Side-chain replacements in a nanobody modelled against an electron transfer flavoprotein

The target is an electron transfer flavoprotein from Flavobacteriaceae.

Target sequence: MTKLFKYSALVFLMLFLSQGAFSQSLKKGKWDKQNKSISGSWEITKKSDGTYIVLSDDFKTKKAPDLKLFLSKKQASSVNGKNATKDAVFVAKLKSPKGGQSYKIPSNINIDDYTSLLIHCEKYSIFWGGGNL

Starting nanobody, numbered sequentially along the chain: QVQLVESGGGLVRPGGSLRLSCAASGSFNDDYILGWYRQAPGKQRELVARIISDEPPFYADSVKGRFTISRDNAKNAVYLQMNSLKPEDTAVYYCNAIYILGEGQQYWGQGTQVTVSS

All structures and effects described here are predicted, and none comes from a binding measurement.

1. Replacing the nanobody's Asp54 with Gln and Glu55 with Met, both in CDR2, gives a mutant that ranks lower than the starting design. Originally, Asp54 hydrogen-bonds to target Asn35, while Glu55 lies against target Asn80 and hydrogen-bonds to the backbone of Gly81. The mutant cannot be placed reliably. Methionine is ill suited to that backbone bond, which may contribute. The starting sequence remains the working design.

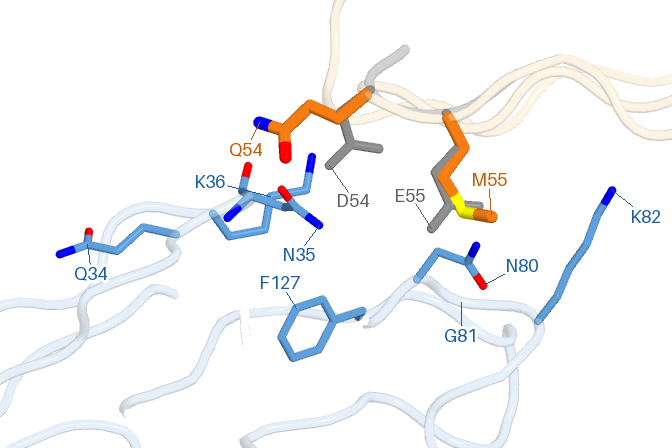
Asp54 to Gln and Glu55 to Met, overlaid on the earlier pose near target Asn35, Asn80 and Gly81, with old side chains gray, new ones orange and target residues blue. In every panel, a dashed line is a polar contact in that particular model; the text goes by what most predictions agree on, which may be fewer bonds.

2. The combination of Tyr32 to Trp, Ile52 to Phe, Asp54 to Gly and Gln106 to Glu ranks better and becomes the working design. Ile52 only grazes target Ser125 and Ile126, whereas the larger Phe52 rests against Ile126. Gly54 gives up the bond to target Asn35, but the nanobody's Arg50 gains hydrogen bonds to the backbone of target Tyr124 and Ser125. Positions 32 and 106 make no lasting contact. Closer packing along this stretch is a plausible benefit, though no replacement is isolated.

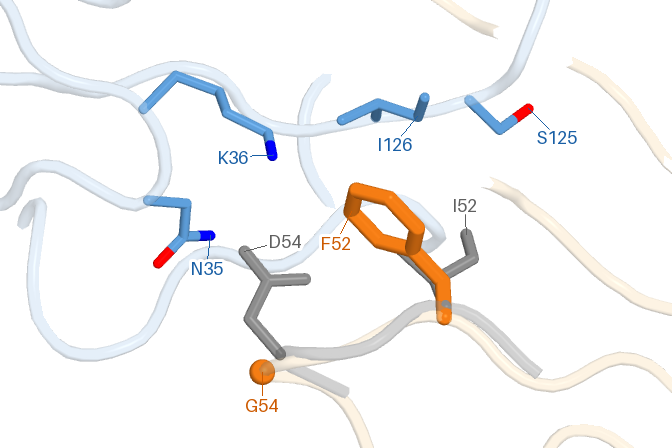
Ile52 to Phe and Asp54 to Gly, with target Asn35, Lys36, Ser125 and Ile126.

3. Ile33 to Leu in CDR1, with Phe58 to Thr in CDR2, is favored by the calculation, and both are carried forward. Leu33 sits more loosely than Ile33 against target Tyr124 and Ile126, and Thr58 loses the phenylalanine's contact with target Lys82. The nanobody's Lys64 also comes near the similarly charged Lys82. These changes do not account for the improvement.

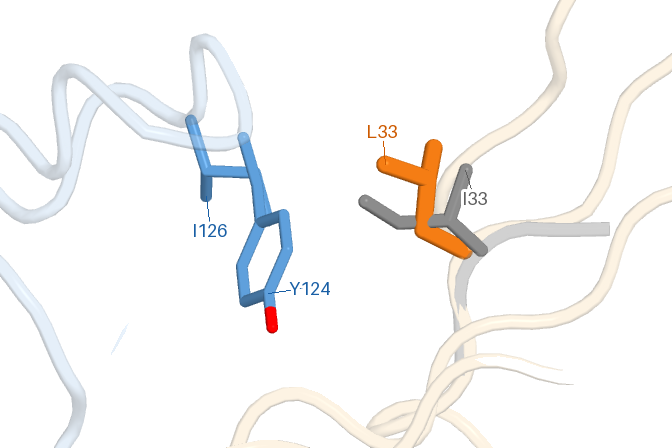
Ile33 to Leu beside target Tyr124 and Ile126.

4. A mutant carrying Leu33 to Ser, Arg50 to Lys, Phe52 to Gly and Ile98 to Arg ranks far worse and is discarded. In the working design these positions gather around target Tyr124, Ser125 and Ile126, with Phe52 also reaching Lys36. The replacements remove much nonpolar surface and put a charge where Ile98 meets the Tyr124 ring. This probably undermines the packing, although no dependable arrangement emerges to confirm it.

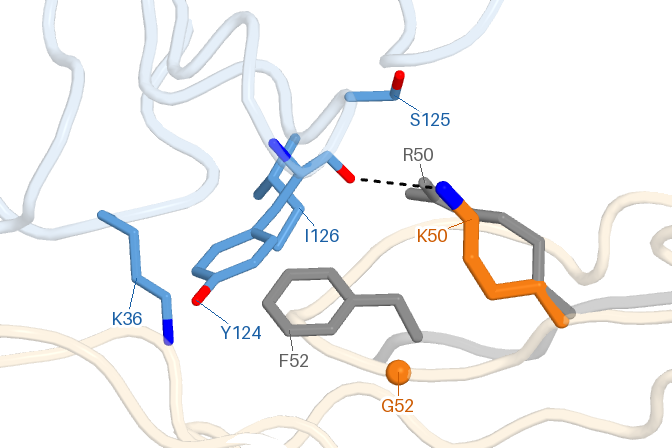
Arg50 to Lys and Phe52 to Gly, with target Lys36, Tyr124, Ser125 and Ile126.

5. Leu33 to Glu together with Leu101 to Ser is strongly disfavored, and neither is kept. Leu101, in CDR3, normally lies against target Lys62 and Trp128, and Leu33 lightly touches target Tyr124 and Ile126. The mutant's position on the target is uncertain. Serine is probably too small and polar to cover the tryptophan, and a carboxylate may be costly beside the nonpolar Ile126.

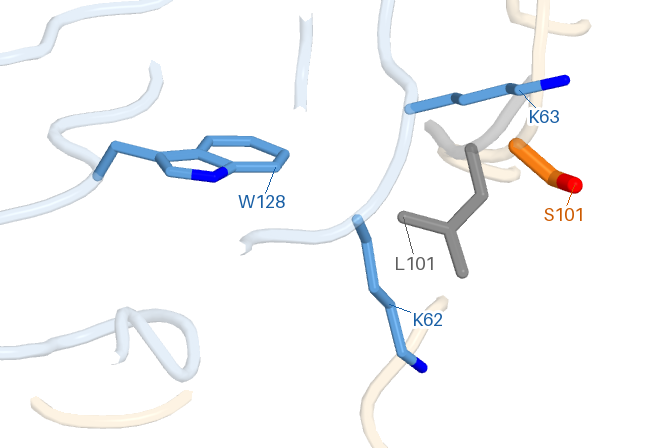
Leu101 to Ser near target Lys62, Lys63 and Trp128.

6. With Arg50 to Asn and Leu101 to Ile, the ranking is essentially unchanged, and the working design stands. Ile101 preserves the contacts with target Lys62 and Trp128, as suits a hydrophobic residue of equal size. The shorter Asn50 loses the bonds to the backbone of target Tyr124 and Ser125, which suggests that they are dispensable, at least alongside Ile101.

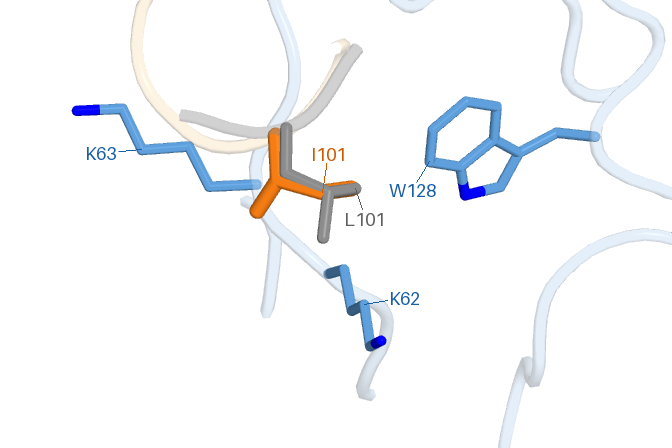
Leu101 to Ile with target Lys62, Lys63 and Trp128.

7. Pro57 to Ile in CDR2 and Gly102 to Tyr in CDR3 together rank far higher, giving a new working design. Tyr102 keeps the glycine's backbone-to-backbone hydrogen bond with target Lys63 and adds side-chain packing against that lysine. Position 57 has no persistent contact before or after, but neighboring Pro56 now meets target Asn80, and the nanobody's Lys64 no longer approaches target Lys82. The gain could come from the added ring, from a subtle adjustment of CDR2, or from both.

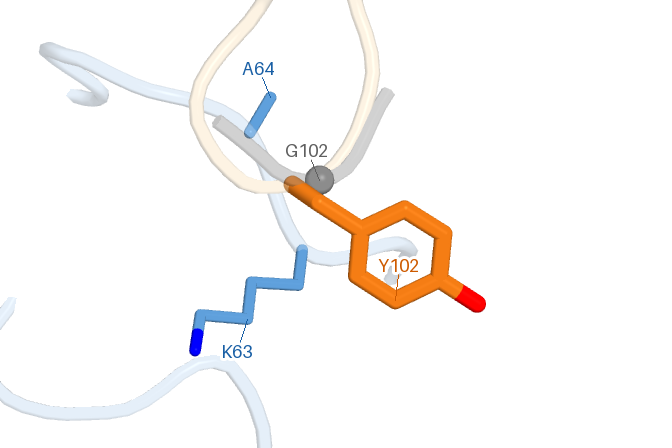
Gly102 to Tyr beside target Lys63 and Ala64.

8. The calculation neither favors nor disfavors Leu101 to Phe with Glu103 to Tyr, and the pair is not adopted. Phe101 retains target Lys62 and Trp128 and also reaches Lys36. Tyr103 lies along target Lys63 and hydrogen-bonds to it, where Glu103 now makes only glancing contact. However, Tyr102 loses its packing there, Asp30 its backbone bond to target Lys36, and Asp31 its salt bridge to target Lys62. The nanobody's Lys64 also returns toward target Lys82. Gains and losses appear to cancel.

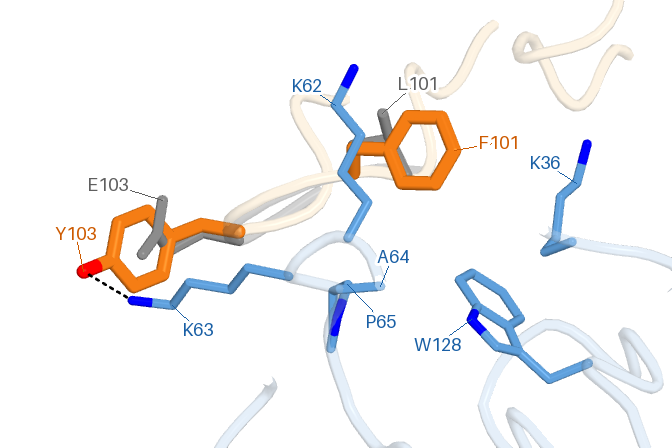
Leu101 to Phe and Glu103 to Tyr, with target Lys36, Lys62, Lys63 and Trp128.

9. Tyr102 to Gly with Glu103 to Asp ranks about level with the working design, which is retained. Gly102 keeps the backbone bond to target Lys63 but lacks the ring that lay against it, while Asp103 forms a salt bridge with the same lysine. Charge pairing may compensate for the lost packing, or the tyrosine may contribute little to the gain in mutant 7.

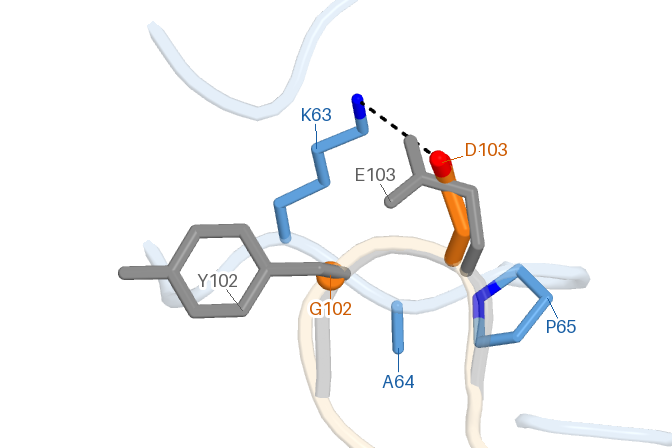
Tyr102 to Gly and Glu103 to Asp near target Lys63, Ala64 and Pro65.

10. Asp31 to Gln in CDR1, combined with Arg50 to Leu, ranks worse and is set aside. Asp31 forms salt bridges with target Lys36 and Lys62, whereas the neutral Gln31 only hydrogen-bonds to Lys36. Leu50 loses the bonds to the target backbone. Because mutant 6 tolerates that same loss, the missing negative charge is the likelier cause, although leucine at position 50 may carry its own cost.

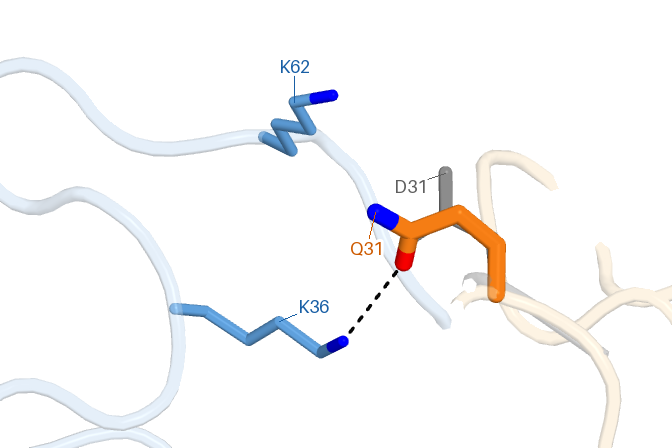
Asp31 to Gln with target Lys36 and Lys62.

11. The mutant with Pro56 to Ile and Ile100 to Val ranks much lower and is dropped. Val100, though smaller, still contacts target Tyr124, Ile126 and Trp128. The clearer change is in CDR2, where Ile56 leaves target Asn80 and merely brushes Lys82, and Glu55 loses a hydrogen bond that the working design makes to the backbone of target Phe127. Proline's rigidity may help hold this loop in place.

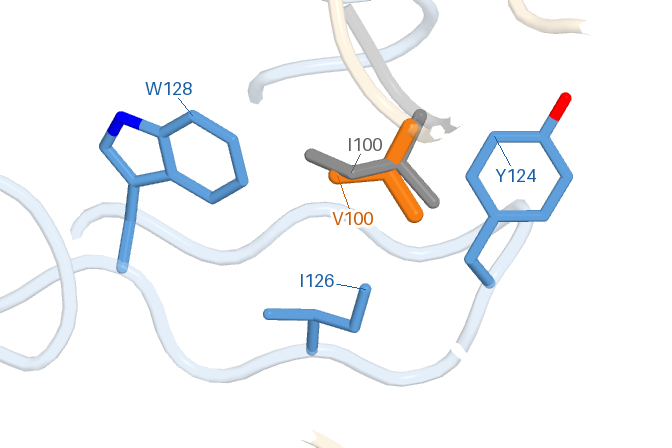
Ile100 to Val against target Tyr124, Ile126 and Trp128.

12. Trp32 to Tyr, Ile100 to Val, Leu101 to Val and Tyr102 to Gly are jointly disfavored by a wide margin and are not retained. Both valines keep their predecessors' partners, Gly102 keeps the backbone bond to target Lys63 without the packing, and Asp31 gains packing against target Lys62. Position 32 remains out of steady contact. Shrinking consecutive CDR3 side chains may loosen the fit, but the contacts alone do not explain so large a decline.

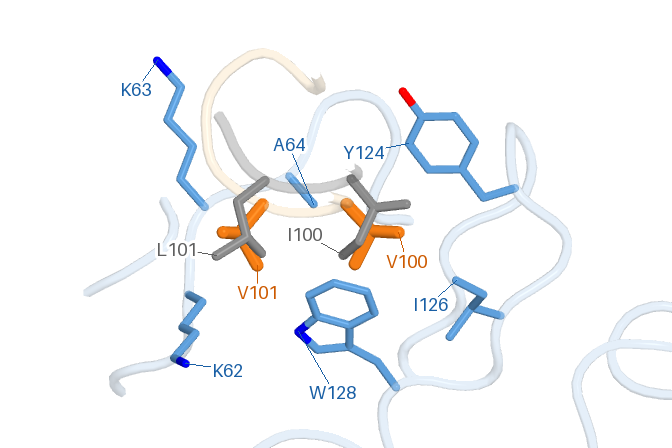
Ile100 to Val and Leu101 to Val, with target Lys62, Tyr124, Ile126 and Trp128.

13. Leu101 to Glu with Gly104 to Phe ranks far below the working design, which stays in place. Glu101 forms a salt bridge with target Lys62 but abandons Trp128. Phe104 presses against target Ala64, Pro65 and Tyr124, a patch that glycine only skims. Meanwhile, Ile100 loses target Tyr124 and Ile126, and Asp30 loses its bond to target Lys36. The new contacts seem a poor exchange for the central hydrophobic packing.

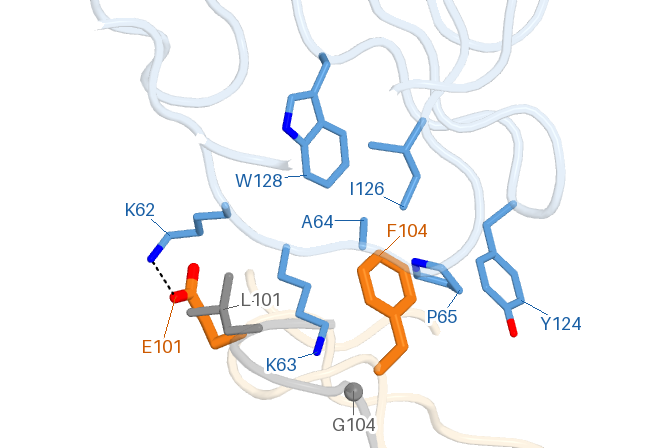
Leu101 to Glu and Gly104 to Phe, with the old nanobody overlaid on the new pose near target Lys62, Pro65, Tyr124 and Trp128.

14. Introducing both Leu33 to Arg and Gly54 to Arg yields a far worse ranking, so neither is carried forward. In the current working design, Leu33 rests against target Tyr124, and Gly54 just reaches target Asn35. The model finds no trustworthy placement for the mutant. Long, positive side chains could crowd these sites and be repelled by this lysine-rich face of the target.

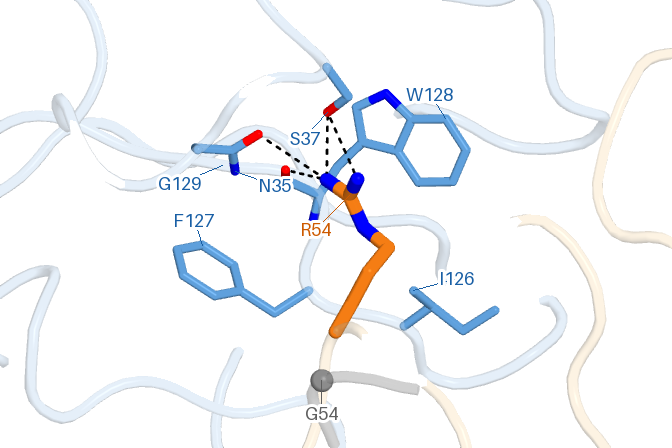
Gly54 to Arg near target Asn35, Ile126, Phe127 and Trp128.

15. The calculation strongly disfavors Pro56 to Phe with Tyr102 to Ser, and the working design is unchanged. The nanobody shifts: Phe56 lies against target Ile126 and Trp128 instead of Asn80, Phe52 reaches Trp128, and Asp61 pairs with target Lys82. Ser102 loses its hold on target Lys63, Leu101 leaves target Lys62, and Glu55 loses its bonds to the backbone of target Gly81 and Phe127. As in mutant 11, replacing Pro56 coincides with weaker CDR2 anchoring in the model.

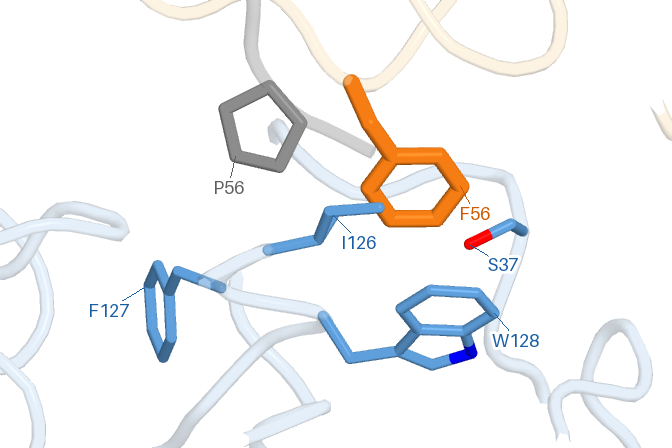
Pro56 to Phe, with the old nanobody overlaid on the new pose near target Ile126, Phe127 and Trp128.

16. Asn29 to Asp, Ile100 to Val, Tyr102 to Gly and Gln105 to Lys together leave the ranking about where it was and are not adopted. Val100 holds target Tyr124 and Ile126 but not Trp128, and Gly102 preserves the backbone bond to target Lys63. Position 29 makes no stable contact, and Lys105 loses a faint one with target Tyr124. Val100 and Gly102 can thus be tolerated, so the declines in mutants 11 and 12 probably involve their other replacements.

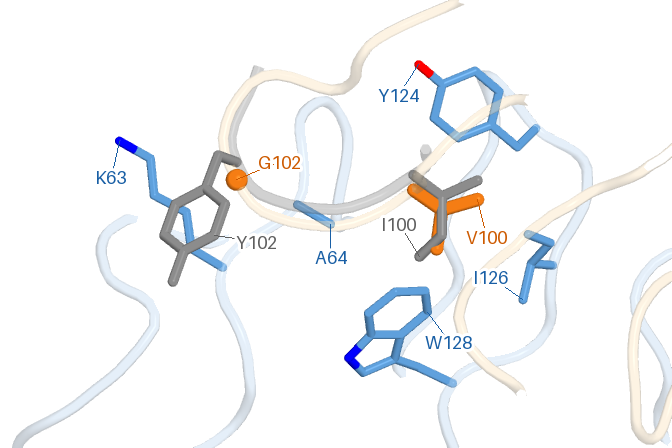
Ile100 to Val and Tyr102 to Gly, with target Lys63, Tyr124, Ile126 and Trp128.

17. Gly54 to Tyr with Tyr102 to Arg ranks much worse and is discarded. Tyr54 fits against target Asn35, Lys36 and Ile126 and hydrogen-bonds to the backbone of Phe127, while Glu103 gains packing with target Pro65 and a salt bridge to Lys123. Arg102, however, loses both the backbone bond and the packing at target Lys63 and only grazes Pro65. Charge repulsion may dislodge it, or the bulk at position 54 may strain the fit.

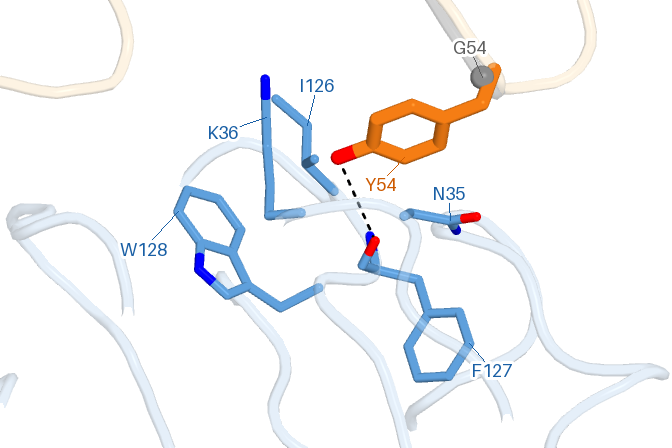
Gly54 to Tyr among target Asn35, Lys36, Ile126 and Phe127.

18. A mutant combining Arg50 to Tyr, Phe52 to Met, Ile98 to Pro and Leu101 to His ranks far lower and is not kept. It adopts a different pose. Tyr50 takes over Phe52's place at target Lys36 and Ile126, hydrogen-bonding to the lysine, and Met52 occupies Leu101's site at target Lys62 and Trp128. Pro98 still meets target Tyr124, but His101 scarcely reaches target Lys63. The same surface is covered by different residues, apparently less well.

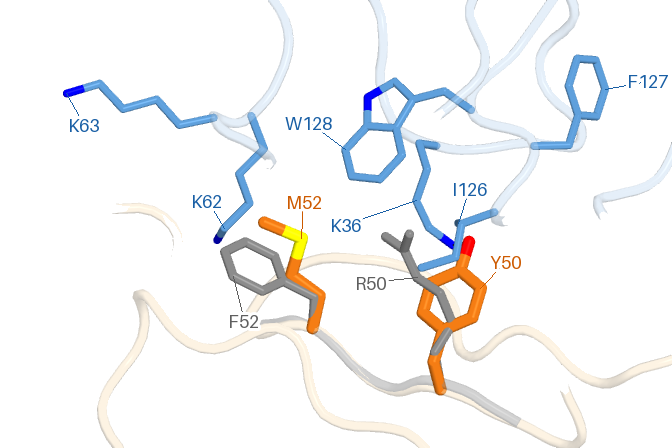
Arg50 to Tyr and Phe52 to Met, with the old nanobody overlaid on the new pose near target Lys36, Lys62, Ile126 and Trp128.

The best design overall is mutant 7, which ranks far higher than the start and has a confidently predicted interface. It carries Tyr32 to Trp, Ile33 to Leu, Ile52 to Phe, Asp54 to Gly, Pro57 to Ile, Phe58 to Thr, Gly102 to Tyr and Gln106 to Glu.

Final sequence: QVQLVESGGGLVRPGGSLRLSCAASGSFNDDWLLGWYRQAPGKQRELVARIFSGEPITYADSVKGRFTISRDNAKNAVYLQMNSLKPEDTAVYYCNAIYILYEGQEYWGQGTQVTVSS

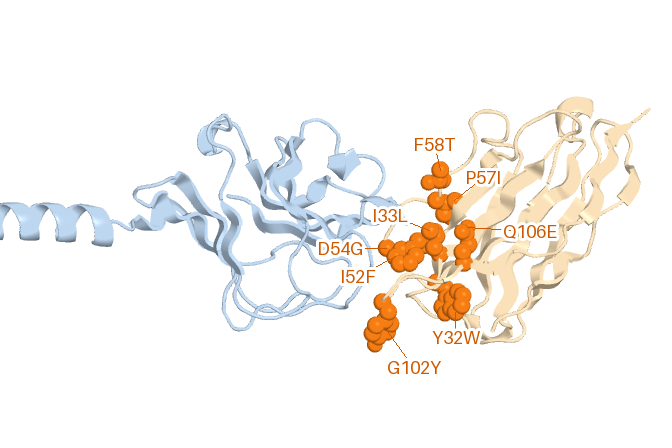
The whole final complex, with the target pale blue, the nanobody pale orange and side chains that differ from the start shown as orange spheres.

The predictions favor hydrophobic cover for target Tyr124, Ile126 and Trp128, supplied by the nanobody's Leu33, Phe52, Ile98, Ile100 and Leu101. Position 101 accommodates Leu, Ile or Phe, and position 100 accepts Val in some contexts. Around this core, they favor an acidic residue at 31 for target Lys36 and Lys62, and a backbone hydrogen bond from 102 to target Lys63, which Tyr and Gly both provide. In CDR2, they favor Gly54, Glu55 bonded to the backbone of target Gly81 and Phe127, and Pro56 against target Asn80. The backbone bonds made by Arg50 appear less critical.

Mutants rank lower when they put polar or charged residues at 33, 98 or 101, bulky residues at 54, or Ser or Arg at 102, or when they replace Pro56. Each of these replacements comes with others, so the individual assignments remain inferences. Above all, the predictions disfavor adding peripheral contacts at the expense of the central packing or the backbone bonds that anchor the loops.